The starting design is an antibody Fv that sits against helices and loops of a Paenibacillus helix-turn-helix transcriptional regulator.

Target: MNNNDDKGYTGVRIKEARELKRLAQEQVAVLVDTSVRHYQRIEAGQDIPNVILALEICRVLEIDPRDVEEWQDSSKRPRRRRSLE

Starting design: VH: EVQLQESGPSLVKPSQTLSLTCSVTGDSVTRYVWSWIRKFPGNKLEYMGYINIFGDTGYHPSLKSRISITRDTSKNQYYLQLNSVTTEDTATYYCASESGGVWGAGTTVTVSS VL: DIVLTQSPATLSVTPGDSVSLSCRASQSIGRSLHWYQQKSHESPRLLIKYASILVSGIPSRFSGSGSGTDFTLSINSVETEDFGMYFCQQFTSSSTTFGGGTKLEIK

Co-folded model of the target and the binder:
Amino acid sequence: MNNNDDKGYTGVRIKEARELKRLAQEQVAVLVDTSVRHYQRIEAGQDIPNVILALEICRVLEIDPRDVEEWQDSSKRPRRRRSLE
Amino acid sequence: EVQLQESGPSLVKPSQTLSLTCSVTGDSVTRYVWSWIRKFPGNKLEYMGYINIFGDTGYHPSLKSRISITRDTSKNQYYLQLNSVTTEDTATYYCASESGGVWGAGTTVTVSS
Amino acid sequence: DIVLTQSPATLSVTPGDSVSLSCRASQSIGRSLHWYQQKSHESPRLLIKYASILVSGIPSRFSGSGSGTDFTLSINSVETEDFGMYFCQQFTSSSTTFGGGTKLEIK
Repeated sequence: MNNNDDKGYTGVRIKEARELKRLAQEQVAVLVDTSVRHYQRIEAGQDIPNVILALEICRVLEIDPRDVEEWQDSSKRPRRRRSLE
Repeated sequence: EVQLQESGPSLVKPSQTLSLTCSVTGDSVTRYVWSWIRKFPGNKLEYMGYINIFGDTGYHPSLKSRISITRDTSKNQYYLQLNSVTTEDTATYYCASESGGVWGAGTTVTVSS
Repeated sequence: DIVLTQSPATLSVTPGDSVSLSCRASQSIGRSLHWYQQKSHESPRLLIKYASILVSGIPSRFSGSGSGTDFTLSINSVETEDFGMYFCQQFTSSSTTFGGGTKLEIK
């Protein structure tokens, strides 16, 4: 590994980015047009947002979606597209 | 691109109020969280406070009784007011985005009789 | 209140040396830490955000690591333009503070 301490890519947690923006969870939920409860579950890593909501969260928090630590765990998402007819 | 420029007096007498303006160009003052930071002689930085996109403010506890940060959307500016200054308020004052990515050039304010 | 202790206060090196600058927080701050450079007569320049994310346009010789209480800024093969002050900043919901700085100077 080129960066053994860091594995090359370390992310940002959504909560850290929100705190830097000086926003309450309720305020982010308003800005991205979702419920406070749904936003709280996303920030806790319990829900994965759809791509539109994910991009809106990242726009509001000024972070790259590829850096979001809560979304880098592929065990919570399909690894391969399923075959469809 | 977003640019910031501080303006205001370079000399203020003790007990007076220090008032500084940050002029924002390249985007709306309501789009980002803005802060005031000062650097004392001796290269020590102090975060003074912020104003967020909703207009909410937060201040350093040691300054809370005498600091105010406000904004004017029609002029695309935000402001620092620091009441009852002493010589210990002599510093270079910066306006900056809270993300830390954009800083003004800084303005040096001396508090002296 | 969260105190950031930067060490060493001054680091004297020759161009080409690799160096590490330390920032230690008095309590855990996760990865809520930025690193800045400030050269003489200039405004601070953001180098690293969230402890380890290199800012676009900053040379790849800069890197950051750490989480919780112990953080490191590394400069691989220092160049003459790198001399100046380096500050860490924490931004938890309870406070925002800067470290005391490390001066990187030519030996």

Numbering is sequential along each chain. Binder residues are marked heavy or light, and unmarked residues belong to the target. Every structure and binding outcome here is computed, not measured.

Heavy Y47, heavy Y50, heavy E98 and light T96 surround the target's R22. Heavy F54 lies against L23, Q27 and L31, while light Y50 covers V12, E16, A17 and L20. Each mutant is built on and compared with the template, the best design so far.

## Mutant 1: light S32W

Light S32 only grazes E16 and E19. If you try light S32W, what would you anticipate for binding?

A large predicted decline. No reliable pose emerges, so the new contacts are unknown. Tryptophan may simply be too bulky here.

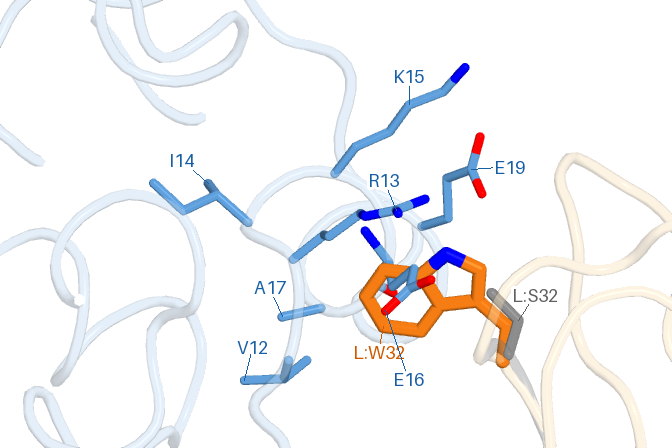
Light S32W laid onto the template's pose near E16 and E19, with the old side chain gray, the new one orange and target residues blue. These views use one predicted model apiece and draw its polar contacts as dashes; only those that persist from model to model count as bonds in the text.

## Mutant 2: heavy V33P

Heavy V33, in CDR-H1, rests against K21 and R22. Hypothetically, would heavy V33P make binding worse or better?

Better, by prediction, and this mutant becomes the template. Proline keeps only the K21 contact, while light S93 trades packing on E19 for a backbone hydrogen bond to R22. The rigid ring may steady the heavy loop.

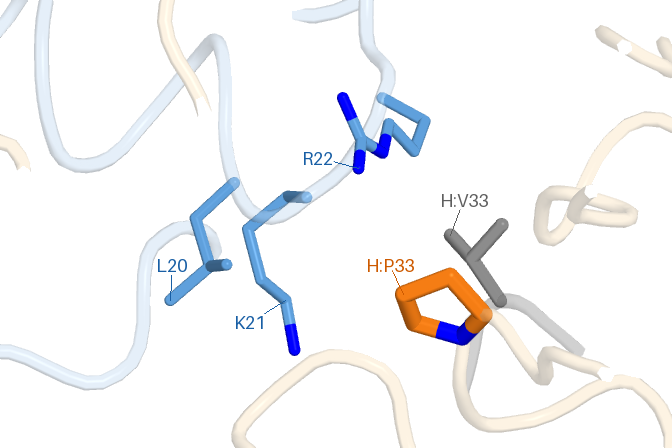
Heavy V33P beside L20, K21 and R22.

## Mutant 3: heavy F54V, light S32T

Heavy F54 covers L23, Q27 and L31, and light S32 brushes E16. Assume heavy F54V and light S32T are introduced. Is binding predicted to drop?

Yes, it is predicted to drop sharply. Threonine settles against E16, but valine scarcely reaches Q27 and leaves both leucines. Lost hydrophobic packing is a plausible cause, though neither substitution is tested alone.

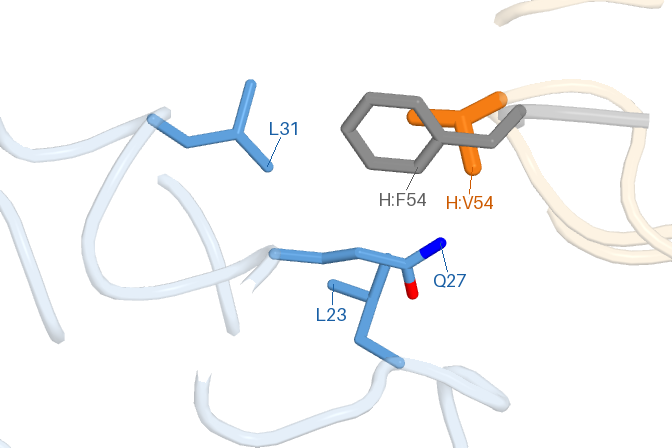
Heavy F54V with L23, Q27 and L31.

## Mutant 4: light S93E

Light S93, in CDR-L3, hydrogen-bonds through its backbone to E19 and R22. Would one expect light S93E to bind less well than the template?

No, comparable binding is expected, and the template stays. Glutamate lies against E19, where repulsion between like charges may cancel the added packing.

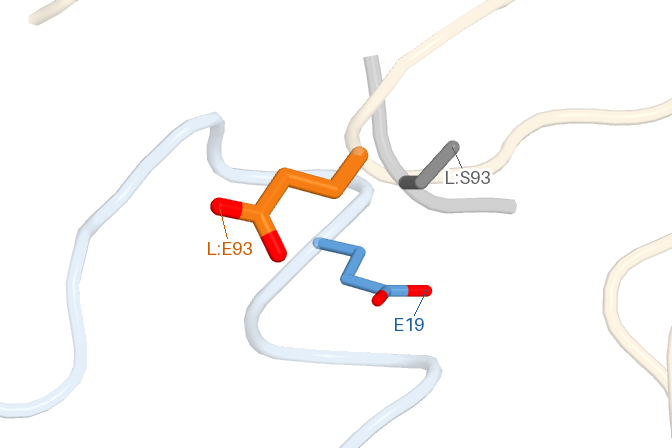
Light S93E next to E19.

## Mutant 5: heavy F54S, heavy D56I

In CDR-H2, heavy F54 spans L23, Q27 and L31, and heavy D56 hydrogen-bonds to Q27. What happens to binding with heavy F54S and heavy D56I?

It is predicted to fall steeply. Serine takes up a hydrogen bond to Q27, and isoleucine finds no steady partner. A polar bond apparently cannot make up for the combined losses.

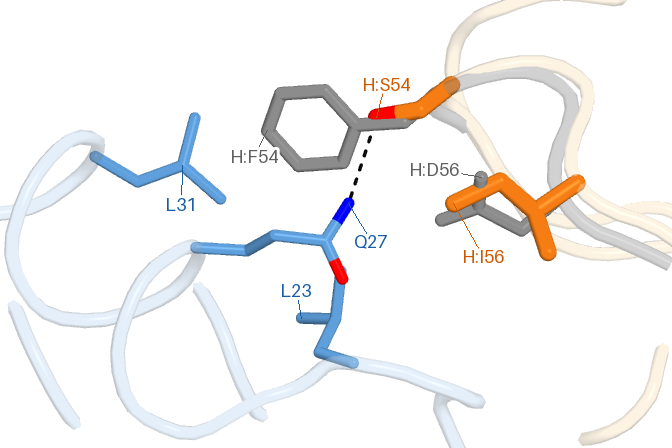
Heavy F54S and heavy D56I with L23, Q27 and L31.

## Mutant 6: light Y50Q, light S93R

Light Y50 lies across V12, E16, A17 and L20, and the light S93 backbone bonds to E19 and R22. What would you anticipate from light Y50Q with light S93R?

A large decline in predicted binding. Glutamine holds no lasting contact, and arginine only skims E19. Losing the broad aromatic face probably matters, although the substitutions come together.

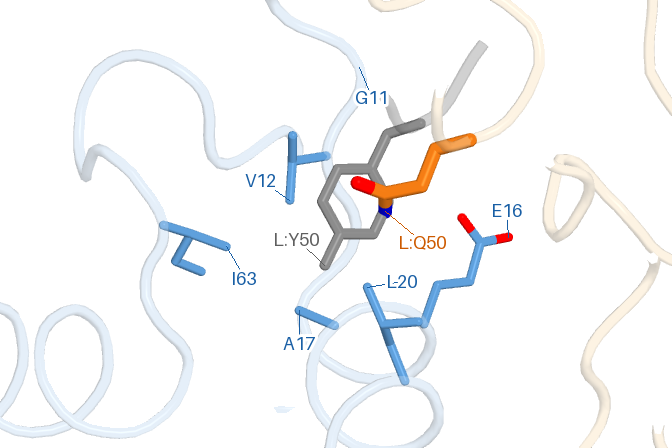
Light Y50Q near V12, E16, A17 and L20.

## Mutant 7: heavy E98T, light T92H

Heavy E98, in CDR-H3, forms a salt bridge with R22, while light T92 hardly reaches E19. Would heavy E98T with light T92H make binding worse or better?

Better, as modelled, and both enter the template. Threonine hydrogen-bonds to the L20 backbone, histidine stays at the fringe of E19, and heavy N52 gains a bond to Q27. These bonds may outweigh the salt bridges lost at R22 and between light R31 and E69, but neither substitution can be credited alone.

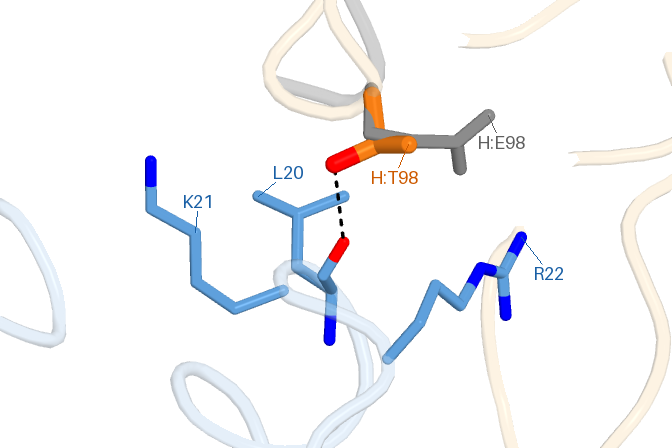
Heavy E98T beside L20, K21 and R22.

## Mutant 8: heavy Y32K, light S93H

Heavy Y32 leans on E62, and the light S93 backbone bonds to E19. Assume heavy Y32K and light S93H are introduced. Is binding predicted to drop?

Yes, a large drop is predicted. The binder adopts a different pose, with lysine grazing Q72 and D73 and histidine against E16 and L20. Either substitution could be unsettling the original fit.

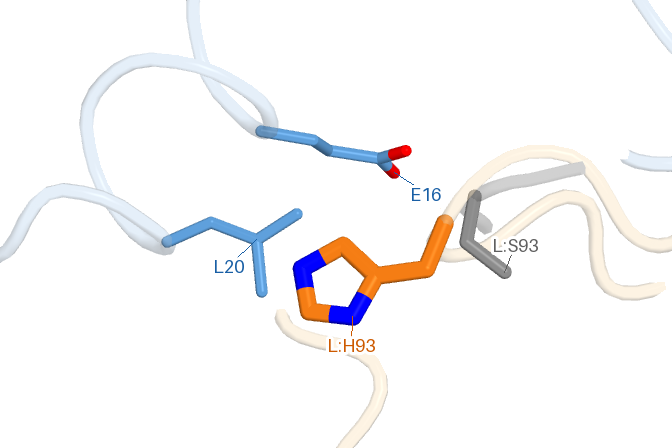
Light S93H with E16 and L20, the old binder laid onto the new pose.

## Mutant 9: light S93Y

Light S93 holds E19 through its backbone. Would light S93Y be predicted to bind less well than the template?

Yes, weaker binding is predicted. Tyrosine keeps that bond, packs against K15 and E19, and hydrogen-bonds to K15, but light R31 lets go of T10. The ring may gain its contacts at a neighbouring loop's expense.

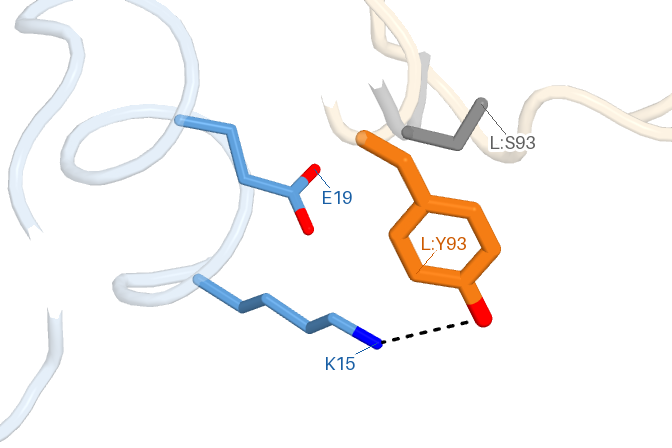
Light S93Y with K15 and E19.

## Mutant 10: heavy S99T

Heavy S99 makes only glancing contact with L20. What happens to binding with heavy S99T?

It is predicted to stay put, and the template is unchanged. Threonine packs against L20, and CDR-L3 gains backbone bonds to R22. Losses elsewhere, including the bonds from heavy Y47 to R22 and heavy T98 to L20, may offset this.

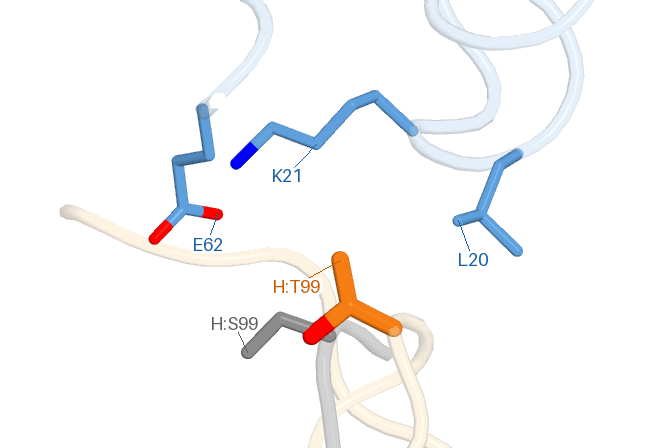
Heavy S99T near L20, K21 and E62.

## Mutant 11: heavy F54T, light S28R

Heavy F54 sits on L23, Q27 and L31, and light S28 hydrogen-bonds to D6. If you try heavy F54T with light S28R, what would you anticipate?

A decline in predicted binding. Arginine forms a salt bridge with D6 and threonine bonds to Q27, but these polar contacts seem a poor exchange for the ring's hold on the leucines.

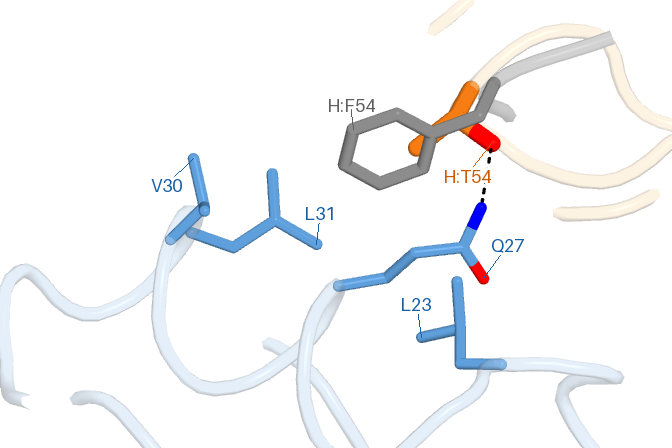
Heavy F54T with L23, Q27, V30 and L31.

## Mutant 12: heavy T98E, light Y50I

Heavy T98 bonds to the L20 backbone, and light Y50 covers V12, E16 and A17. Would heavy T98E with light Y50I make binding worse or better?

Far worse, by prediction. Glutamate restores the R22 salt bridge, while isoleucine touches V12 and L20 but misses E16 and A17. Heavy Y32 also leaves E62. Lost packing and the lost backbone bond may both contribute.

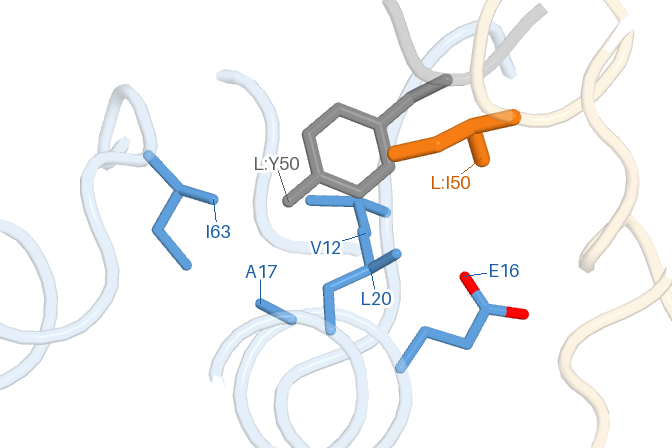
Light Y50I near V12, E16, A17 and L20.

## Mutant 13: light S93R, light T96D

The light S93 backbone bonds to E19, and light T96 hydrogen-bonds to R22. Assume light S93R and light T96D are introduced. Is binding predicted to drop?

No, it is predicted to rise, and both join the template. Aspartate forms a salt bridge with R22, arginine keeps the backbone bond, and light S94 gains a bond to the E19 backbone. Pairing the charge of R22 is a plausible reason, though the aspartate is never tested alone.

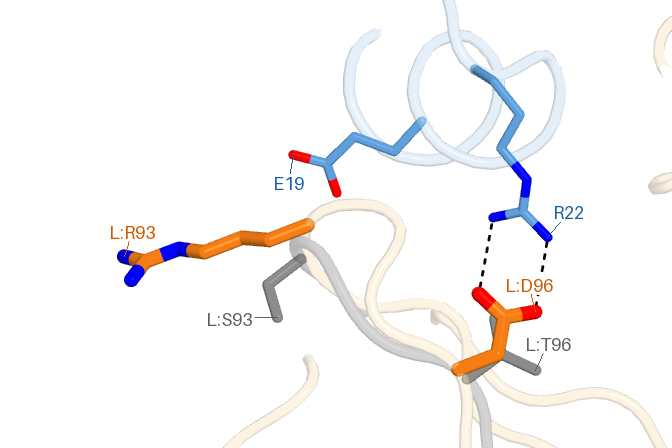
Light S93R and light T96D with E19 and R22.

## Mutant 14: heavy F54V, heavy S99D

Heavy F54 contacts L23, Q27 and L31, and heavy S99 brushes L20. Would one expect heavy F54V with heavy S99D to bind less well than the template?

Yes, binding is predicted to weaken. Valine keeps Q27 and L31 but loses L23. Aspartate meets L20 and forms a salt bridge with K21, yet lies near the negative E62. Reduced packing and repulsion could each play a part.

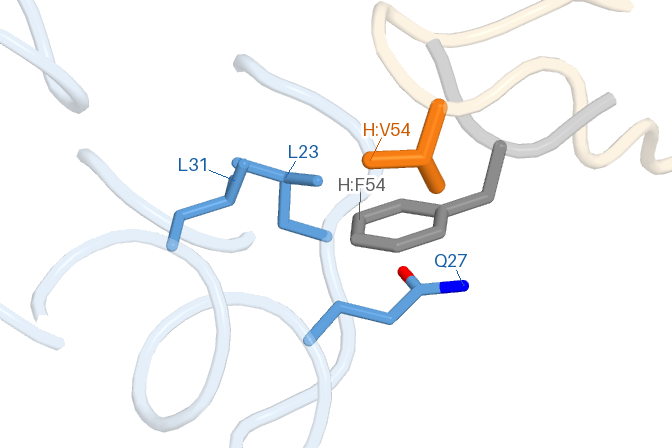
Heavy F54V beside L23, Q27 and L31.

## Mutant 15: heavy I53P, heavy T98I

Heavy I53 rests on L23 and L31, while heavy T98 touches R22 and bonds to the L20 backbone. What happens to binding with heavy I53P and heavy T98I?

It is predicted to go down. Proline retains only L23. Isoleucine packs against K21 and R22 but has no hydroxyl to offer L20. Either loss may explain the decline.

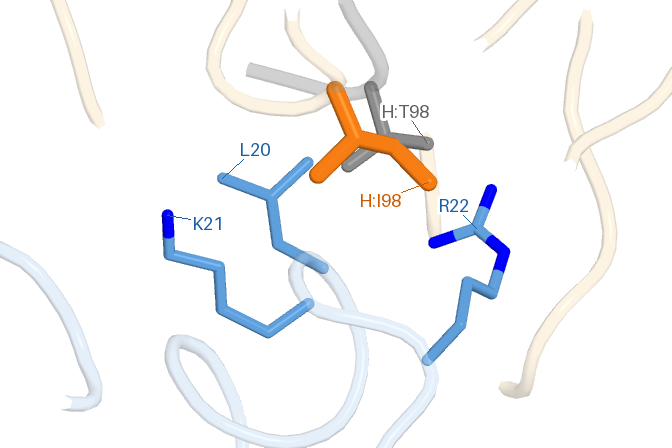
Heavy T98I with L20, K21 and R22.

## What this target wants

The best design is mutant 13, predicted to bind far better than the start. It carries heavy V33P, heavy E98T, light T92H, light S93R and light T96D.

Final design: VH: EVQLQESGPSLVKPSQTLSLTCSVTGDSVTRYPWSWIRKFPGNKLEYMGYINIFGDTGYHPSLKSRISITRDTSKNQYYLQLNSVTTEDTATYYCASTSGGVWGAGTTVTVSS VL: DIVLTQSPATLSVTPGDSVSLSCRASQSIGRSLHWYQQKSHESPRLLIKYASILVSGIPSRFSGSGSGTDFTLSINSVETEDFGMYFCQQFHRSSDTFGGGTKLEIK

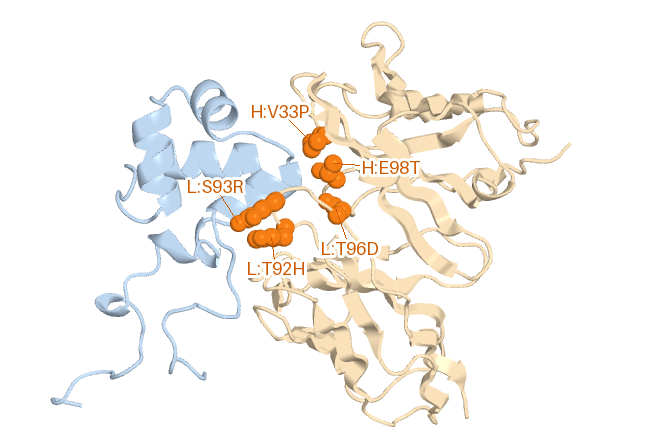
The final complex, with the target pale blue, the binder pale orange and side chains that differ from the start as orange spheres.

The predictions favor aromatic rings at heavy 54, over L23 and L31, and at light 50, over V12, E16, A17 and L20. Every mutant replacing either ring fares worse, though each carries another substitution too. Around R22, they favor aspartate at light 96 alongside heavy Y47, heavy Y50 and heavy N52, with threonine at heavy 98 bonding to the L20 backbone. Proline at heavy 33, against K21, is the only gain traced to a single substitution.

Light 93 holds E19 through its backbone and can accommodate serine or arginine. The predictions disfavor tyrosine there, tryptophan at light 32, and trading broad aromatic packing for extra polar contacts.